A binder for this UBC core domain-containing protein from Mortierellaceae faced a problem of mixed chemistry: it had to cover a β-sheet face, bordered by loops and a helix, on which hydrophobic side chains lie among glutamates and exposed backbone groups. Variants of a 93-residue minibinder, which met this surface with helices 1 and 5, were each compared with the current lead. All structures and binding effects were computed rather than measured, and may be mistaken.

Target sequence: MDNTPAYQKLVAEFRELSQHAPQGVAAGPISEDNYFEWEAVIEGPEGTPYEGGIFPAVLSFPQNYPDAPPSVKFSGQMFHPNIDQEGKMQIPLLQAGKDAWSSTDGVEKVLKEVSYILTHPNLAIAVNKEASNVWSTDRKQFDAVVRTTVRNNLET

Starting binder sequence: SKERRRNIKLMEKFVAESLQAVKKKNAKDAVEEIIPLAEELIAKLPEGSRGVAKEFLGFLQNVTEEQLAEWDADPGKFSNVLLNFALAFIRSQ

## Trial 1: V15W

With V15W, recognition of the target was predicted to deteriorate sharply. Valine had rested on target I54. Tryptophan also reached E43 and G53, but the binder shifted, probably to accommodate the ring, and its losses included the salt bridge from binder K23 to target E43.

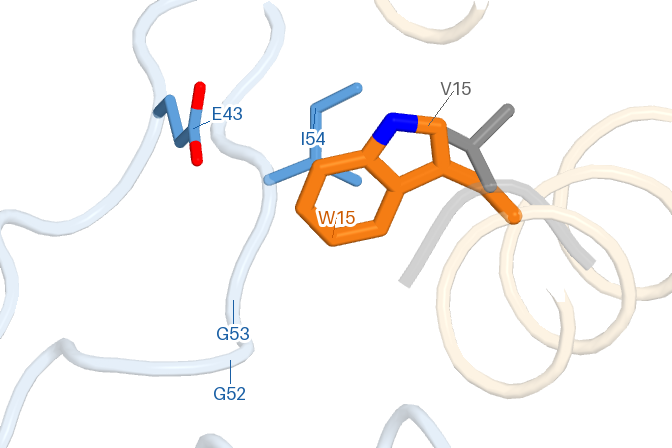
V15W, with the old side chain gray, the new one orange, and target E43, G52, G53 and I54 blue. Each close-up shows one of several predicted models, with close polar atoms joined by dashes; only those that persist from model to model count as bonds in the text.

## Trial 2: A16N

The A16N variant was expected to lose affinity. Asparagine kept alanine's contact with target L154 and added a hydrogen bond to the G52 backbone, while binder I90 left target E39. The new bond may not have repaid the cost of desolvating an amide.

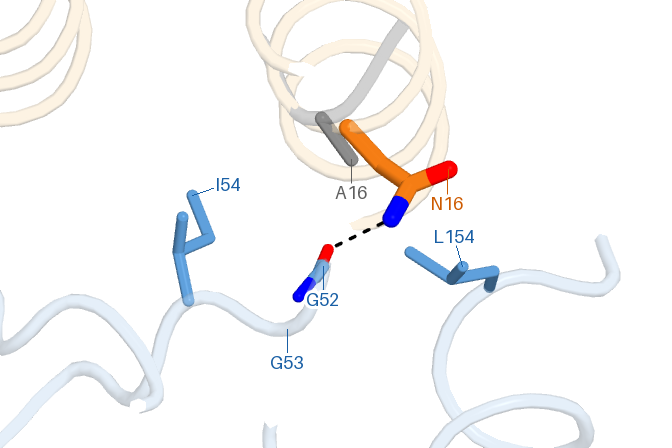
A16N beside target G52, I54 and L154.

## Trial 3: L87V

The L87V variant's modelled engagement with the target intensified, and it became the current lead. Valine stayed on target A26 and A27 but exchanged E39 for V41, and binder R91 gained packing against target I30. A compact, β-branched side chain apparently suited this hydrophobic patch of sheet.

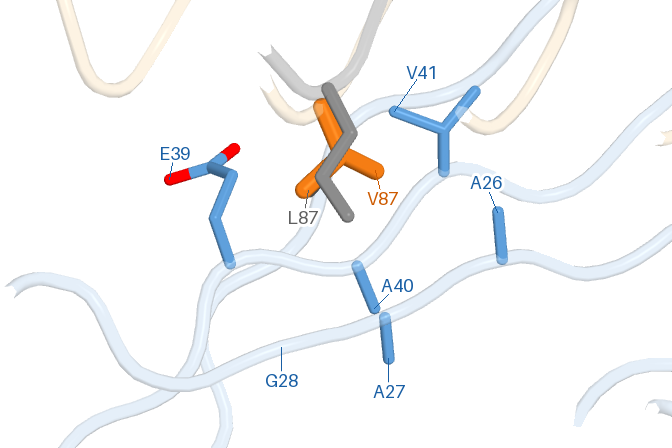
L87V among target A26, A27, E39 and V41.

## Trial 4: E12Q/L19I

In predicted binding, E12Q/L19I was improved, and both mutations were carried forward. Q12 retained the contact with target P56 and formed a hydrogen bond to the I54 backbone, while I19 lay against target E43 as leucine had. Glutamine can donate a hydrogen bond where glutamate cannot, a plausible advantage, although neither mutation was tested alone.

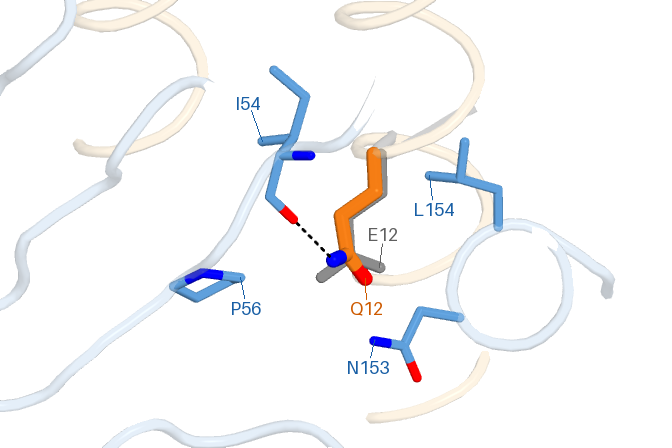
E12Q near target I54 and P56.

## Trial 5: G76Q/N80K/A86V

Under G76Q/N80K/A86V, computed recognition deteriorated severely, and the binder could not be placed reliably. In the current lead, G76 grazed target Q23, N80 hydrogen-bonded to the backbone of target P22 and G24, and A86 sat on target V41. Enlarging all three may have crowded helix 5, but individual effects could not be separated.

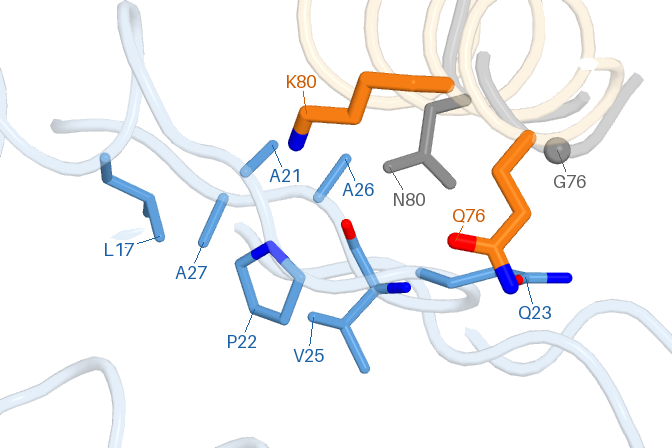
N80K and G76Q laid onto the earlier design's pose, near target A21, P22 and Q23.

## Trial 6: K9H/K13W/V87I

The K9H/K13W/V87I variant was predicted to keep roughly the affinity of the current lead and was not adopted. Binder position 9 traded target T156 for N153 and E155, bonding to the latter's backbone, while position 13 still only brushed target L154. Isoleucine preserved valine's contacts with target A26, A27 and V41, consistent with a preference for β-branching there.

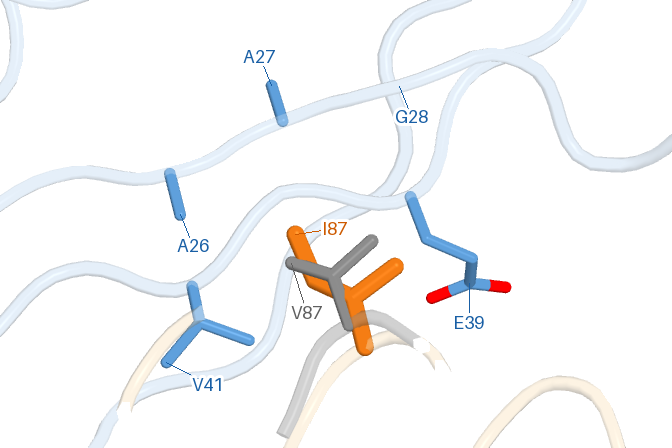
V87I against target A26, A27 and V41.

## Trial 7: I19H

Modelled engagement faded markedly with I19H. Histidine still lay against target E43, but binder K23 switched its salt bridge from E43 to target E51, and binder R91 lost its bond to the target I30 backbone. The polar ring seemingly disturbed an arrangement that leucine and isoleucine both supported.

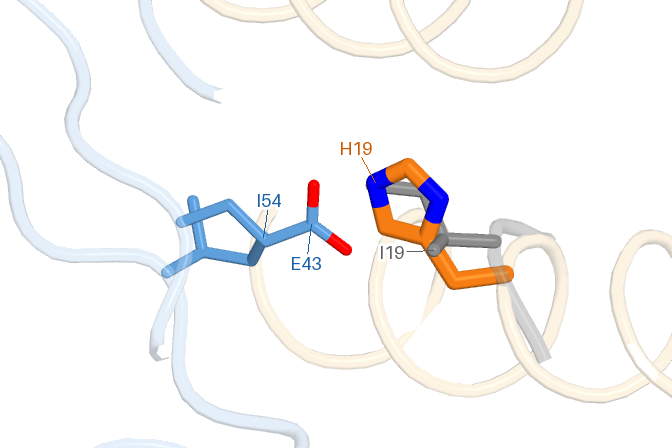
I19H beside target E43 and I54.

## Trial 8: V87E

In computed binding, V87E was impaired. Glutamate kept target A26 and A27 but left V41 for E39, and binder R91 lost its hydrogen bonds to the target backbone. Bringing like charges together at the expense of hydrophobic packing was the likely penalty.

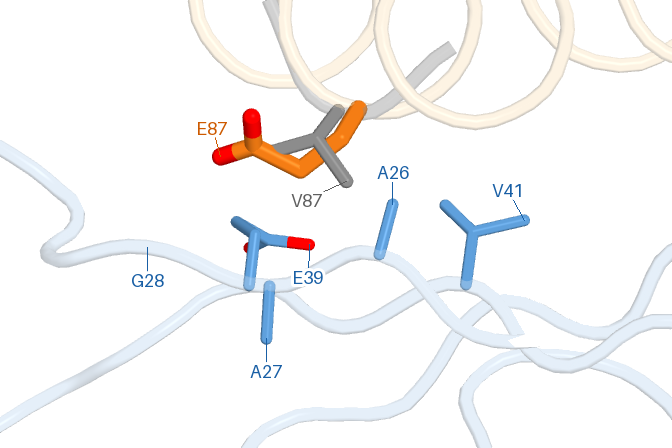
V87E near target A26, A27, E39 and V41.

## Trial 9: K13I/V87H

With K13I/V87H, recognition was expected to deteriorate greatly. I13 settled onto target L154, and H87 hydrogen-bonded to the backbone of target G28 and E39, but valine's contacts with A26 and V41 disappeared. Polar bonds may have been a poor substitute for that packing, although K13I could also have contributed.

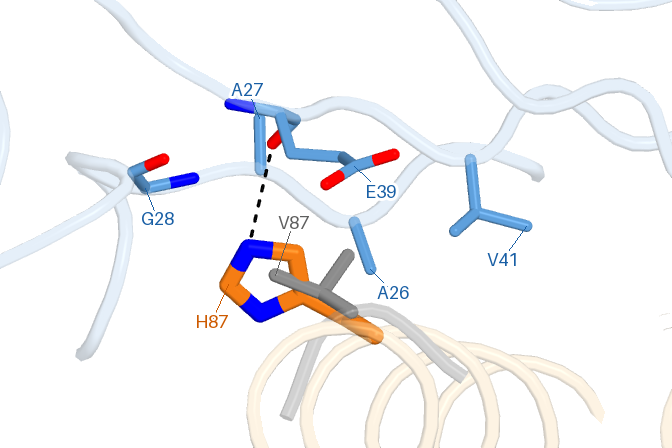
V87H among target A26, A27, G28, E39 and V41.

## Trial 10: S18A/D29E

The S18A/D29E variant kept about the same predicted affinity, and the current lead stood. Neither binder position, in helices 1 and 2 respectively, held a persistent target contact before or after these conservative mutations.

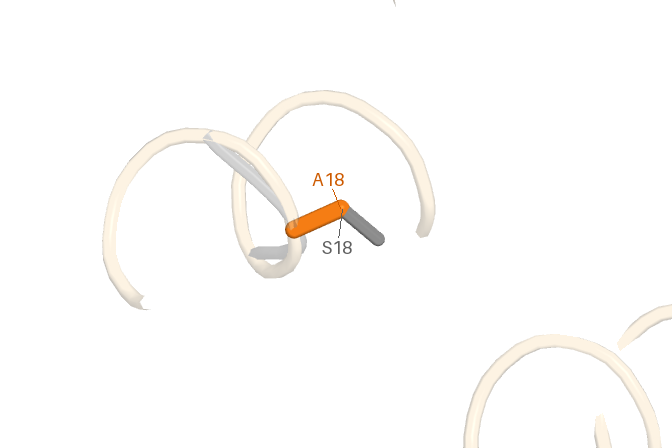
S18A, with no target residue close enough to be drawn.

## Trial 11: Q12Y/N80H/L83R

Computed engagement faded steeply for Q12Y/N80H/L83R. R83 turned leucine's contact with target E43 into a salt bridge, but Y12 and H80 offered only packing where glutamine and asparagine had hydrogen-bonded to the target backbone. Binder I90 also lost target P56. Together, these losses presumably outweighed the new charge pair.

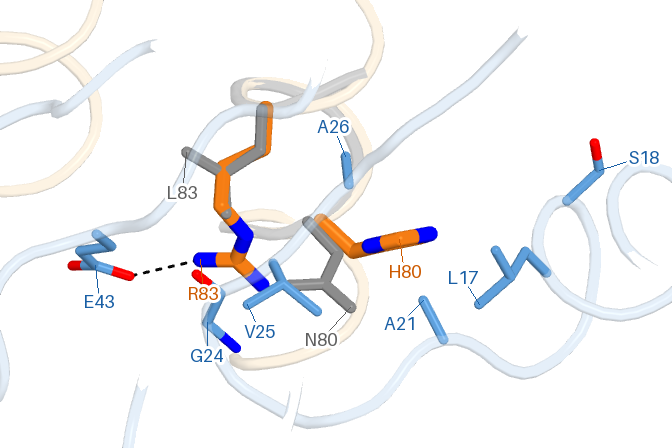
L83R and N80H near target A21, G24, V25, A26 and E43.

## Trial 12: V15I/G76Q/L83M

In modelled binding, V15I/G76Q/L83M was heavily impaired. I15 remained on target I54, Q76 pressed against target Q23, and M83 left target G24 while reaching V41 and I42. Binder N80 lost its bonds to target P22 and G24, suggesting that larger neighbours had displaced it, though no single mutation could be blamed.

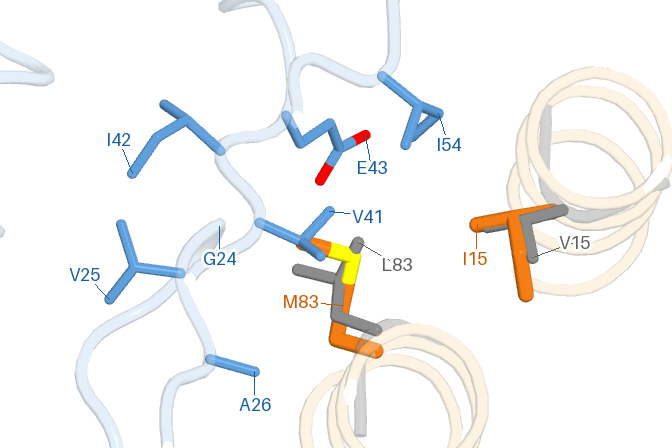
L83M and V15I with target G24, V25, V41, I42, E43 and I54.

## Trial 13: K13R/G58E/R91I

With K13R/G58E/R91I, recognition was predicted to improve, and all three mutations entered the current lead. Position 91 gave up its bonds to the backbone of target P29 and I30, with isoleucine lying against I30 and E39. R13 scarcely reached the target and E58 made no lasting contact, while binder Q12 gained packing on target I54. Nonpolar packing by I91 was a plausible cause, but it was not isolated.

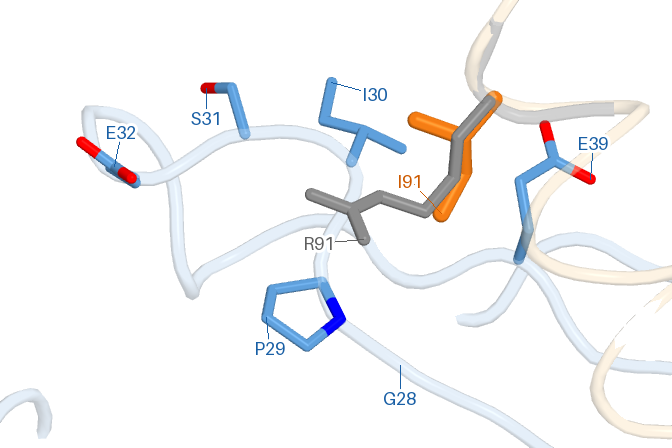
R91I beside target P29, I30 and E39.

## Trial 14: K9V/L10Q/N84L

The K9V/L10Q/N84L variant was expected to retain similar affinity and was not kept. V9 firmed up loose contacts with target L154, E155 and T156, as L84 did with target A26, whereas Q10 largely surrendered leucine's hold on target T156. These effects may have cancelled, or each may have mattered little.

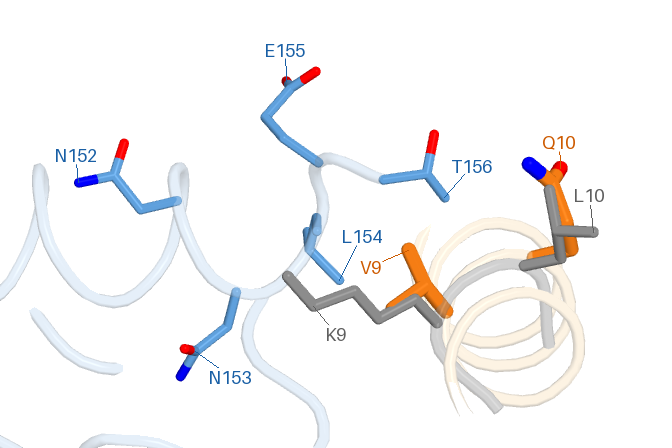
K9V and L10Q along target N152 to T156.

## Trial 15: V15I/I19N

Predicted engagement faded for V15I/I19N. I15 kept valine's contact with target I54, and N19 replaced packing on target E43 with a hydrogen bond. Binder K23 again moved from E43 to target E51, echoing I19H and pointing to polarity at position 19, although V15I may have shared the cost.

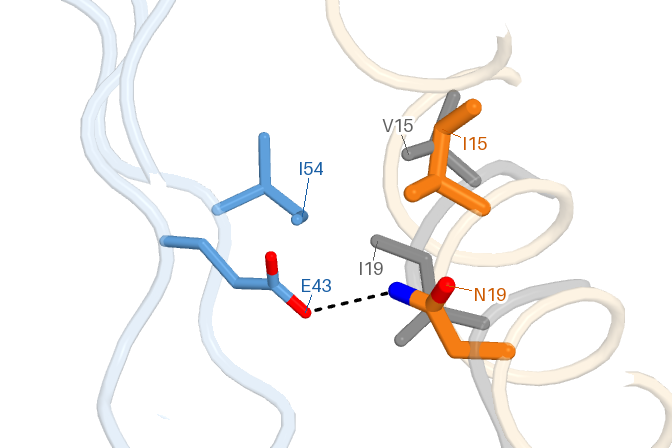
I19N and V15I beside target E43 and I54.

## Trial 16: L10D/I19R/I90L

In expected binding, L10D/I19R/I90L was impaired. D10 released target T156, while L90 preserved contact with target E39 and P56. R19 formed a salt bridge with target E43 as binder K23 lost its own, so arginine perhaps merely replaced an existing interaction.

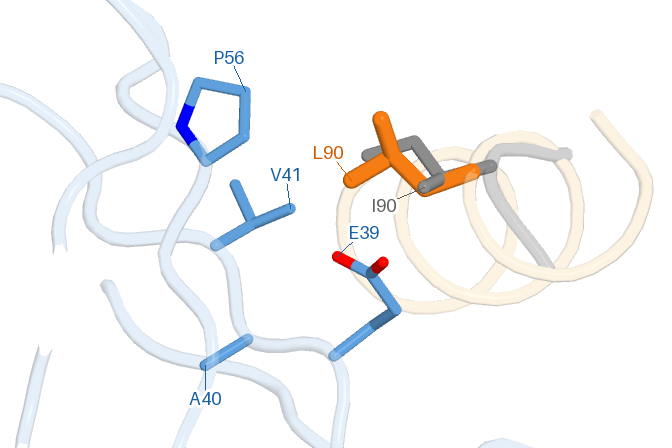
I90L among target E39, V41 and P56.

## Trial 17: N80I/I91M

Under N80I/I91M, modelled recognition deteriorated. M91 maintained the contacts with target I30 and E39, whereas I80 touched target A21 in place of asparagine's bonds to P22 and G24. Since an aliphatic side chain cannot hydrogen-bond, position 80 seemed the likelier source of the loss, though the pair was not separated.

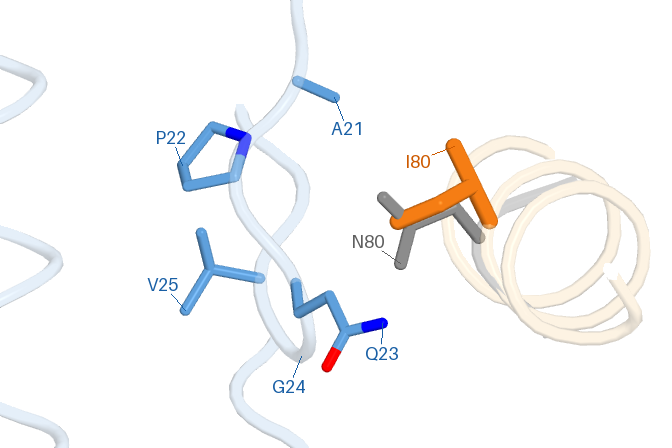
N80I near target A21, P22 and G24.

## The resulting design and the target's preferences

The best design came from trial 13 and carried E12Q/K13R/L19I/G58E/L87V/R91I. It was predicted to bind far better than the starting design, with a confidently modelled interface.

Final binder sequence: SKERRRNIKLMQRFVAESIQAVKKKNAKDAVEEIIPLAEELIAKLPEGSRGVAKEFLEFLQNVTEEQLAEWDADPGKFSNVLLNFAVAFIISQ

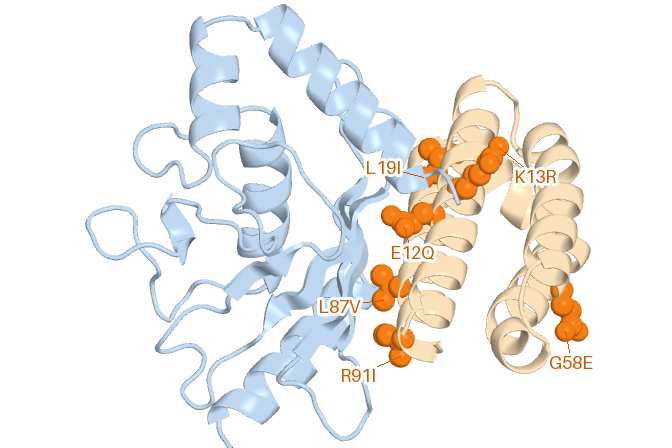
The final complex, with the target pale blue, the binder pale orange and side chains that differ from the start as orange spheres.

On binder helix 5, the predictions favored a nonpolar face of L83, A86, V87, I90 and I91 across the target sheet. The clearest evidence was for a compact, β-branched residue at 87, reaching target A26, A27 and V41. On helix 1, they favored small hydrophobic residues at 15 and 16, against target I54 and L154, and an aliphatic residue at 19 that left binder K23 paired with target E43. Amides at binder positions 12 and 80 appeared to secure the interface through the target backbone, although that evidence came from combined mutations.

The predictions disfavored a bulky ring at 15, polar or charged replacements at 16, 19 and 87, and combinations that enlarged the residues around N80. New hydrogen bonds and salt bridges generally did not help when they displaced existing packing or polar contacts.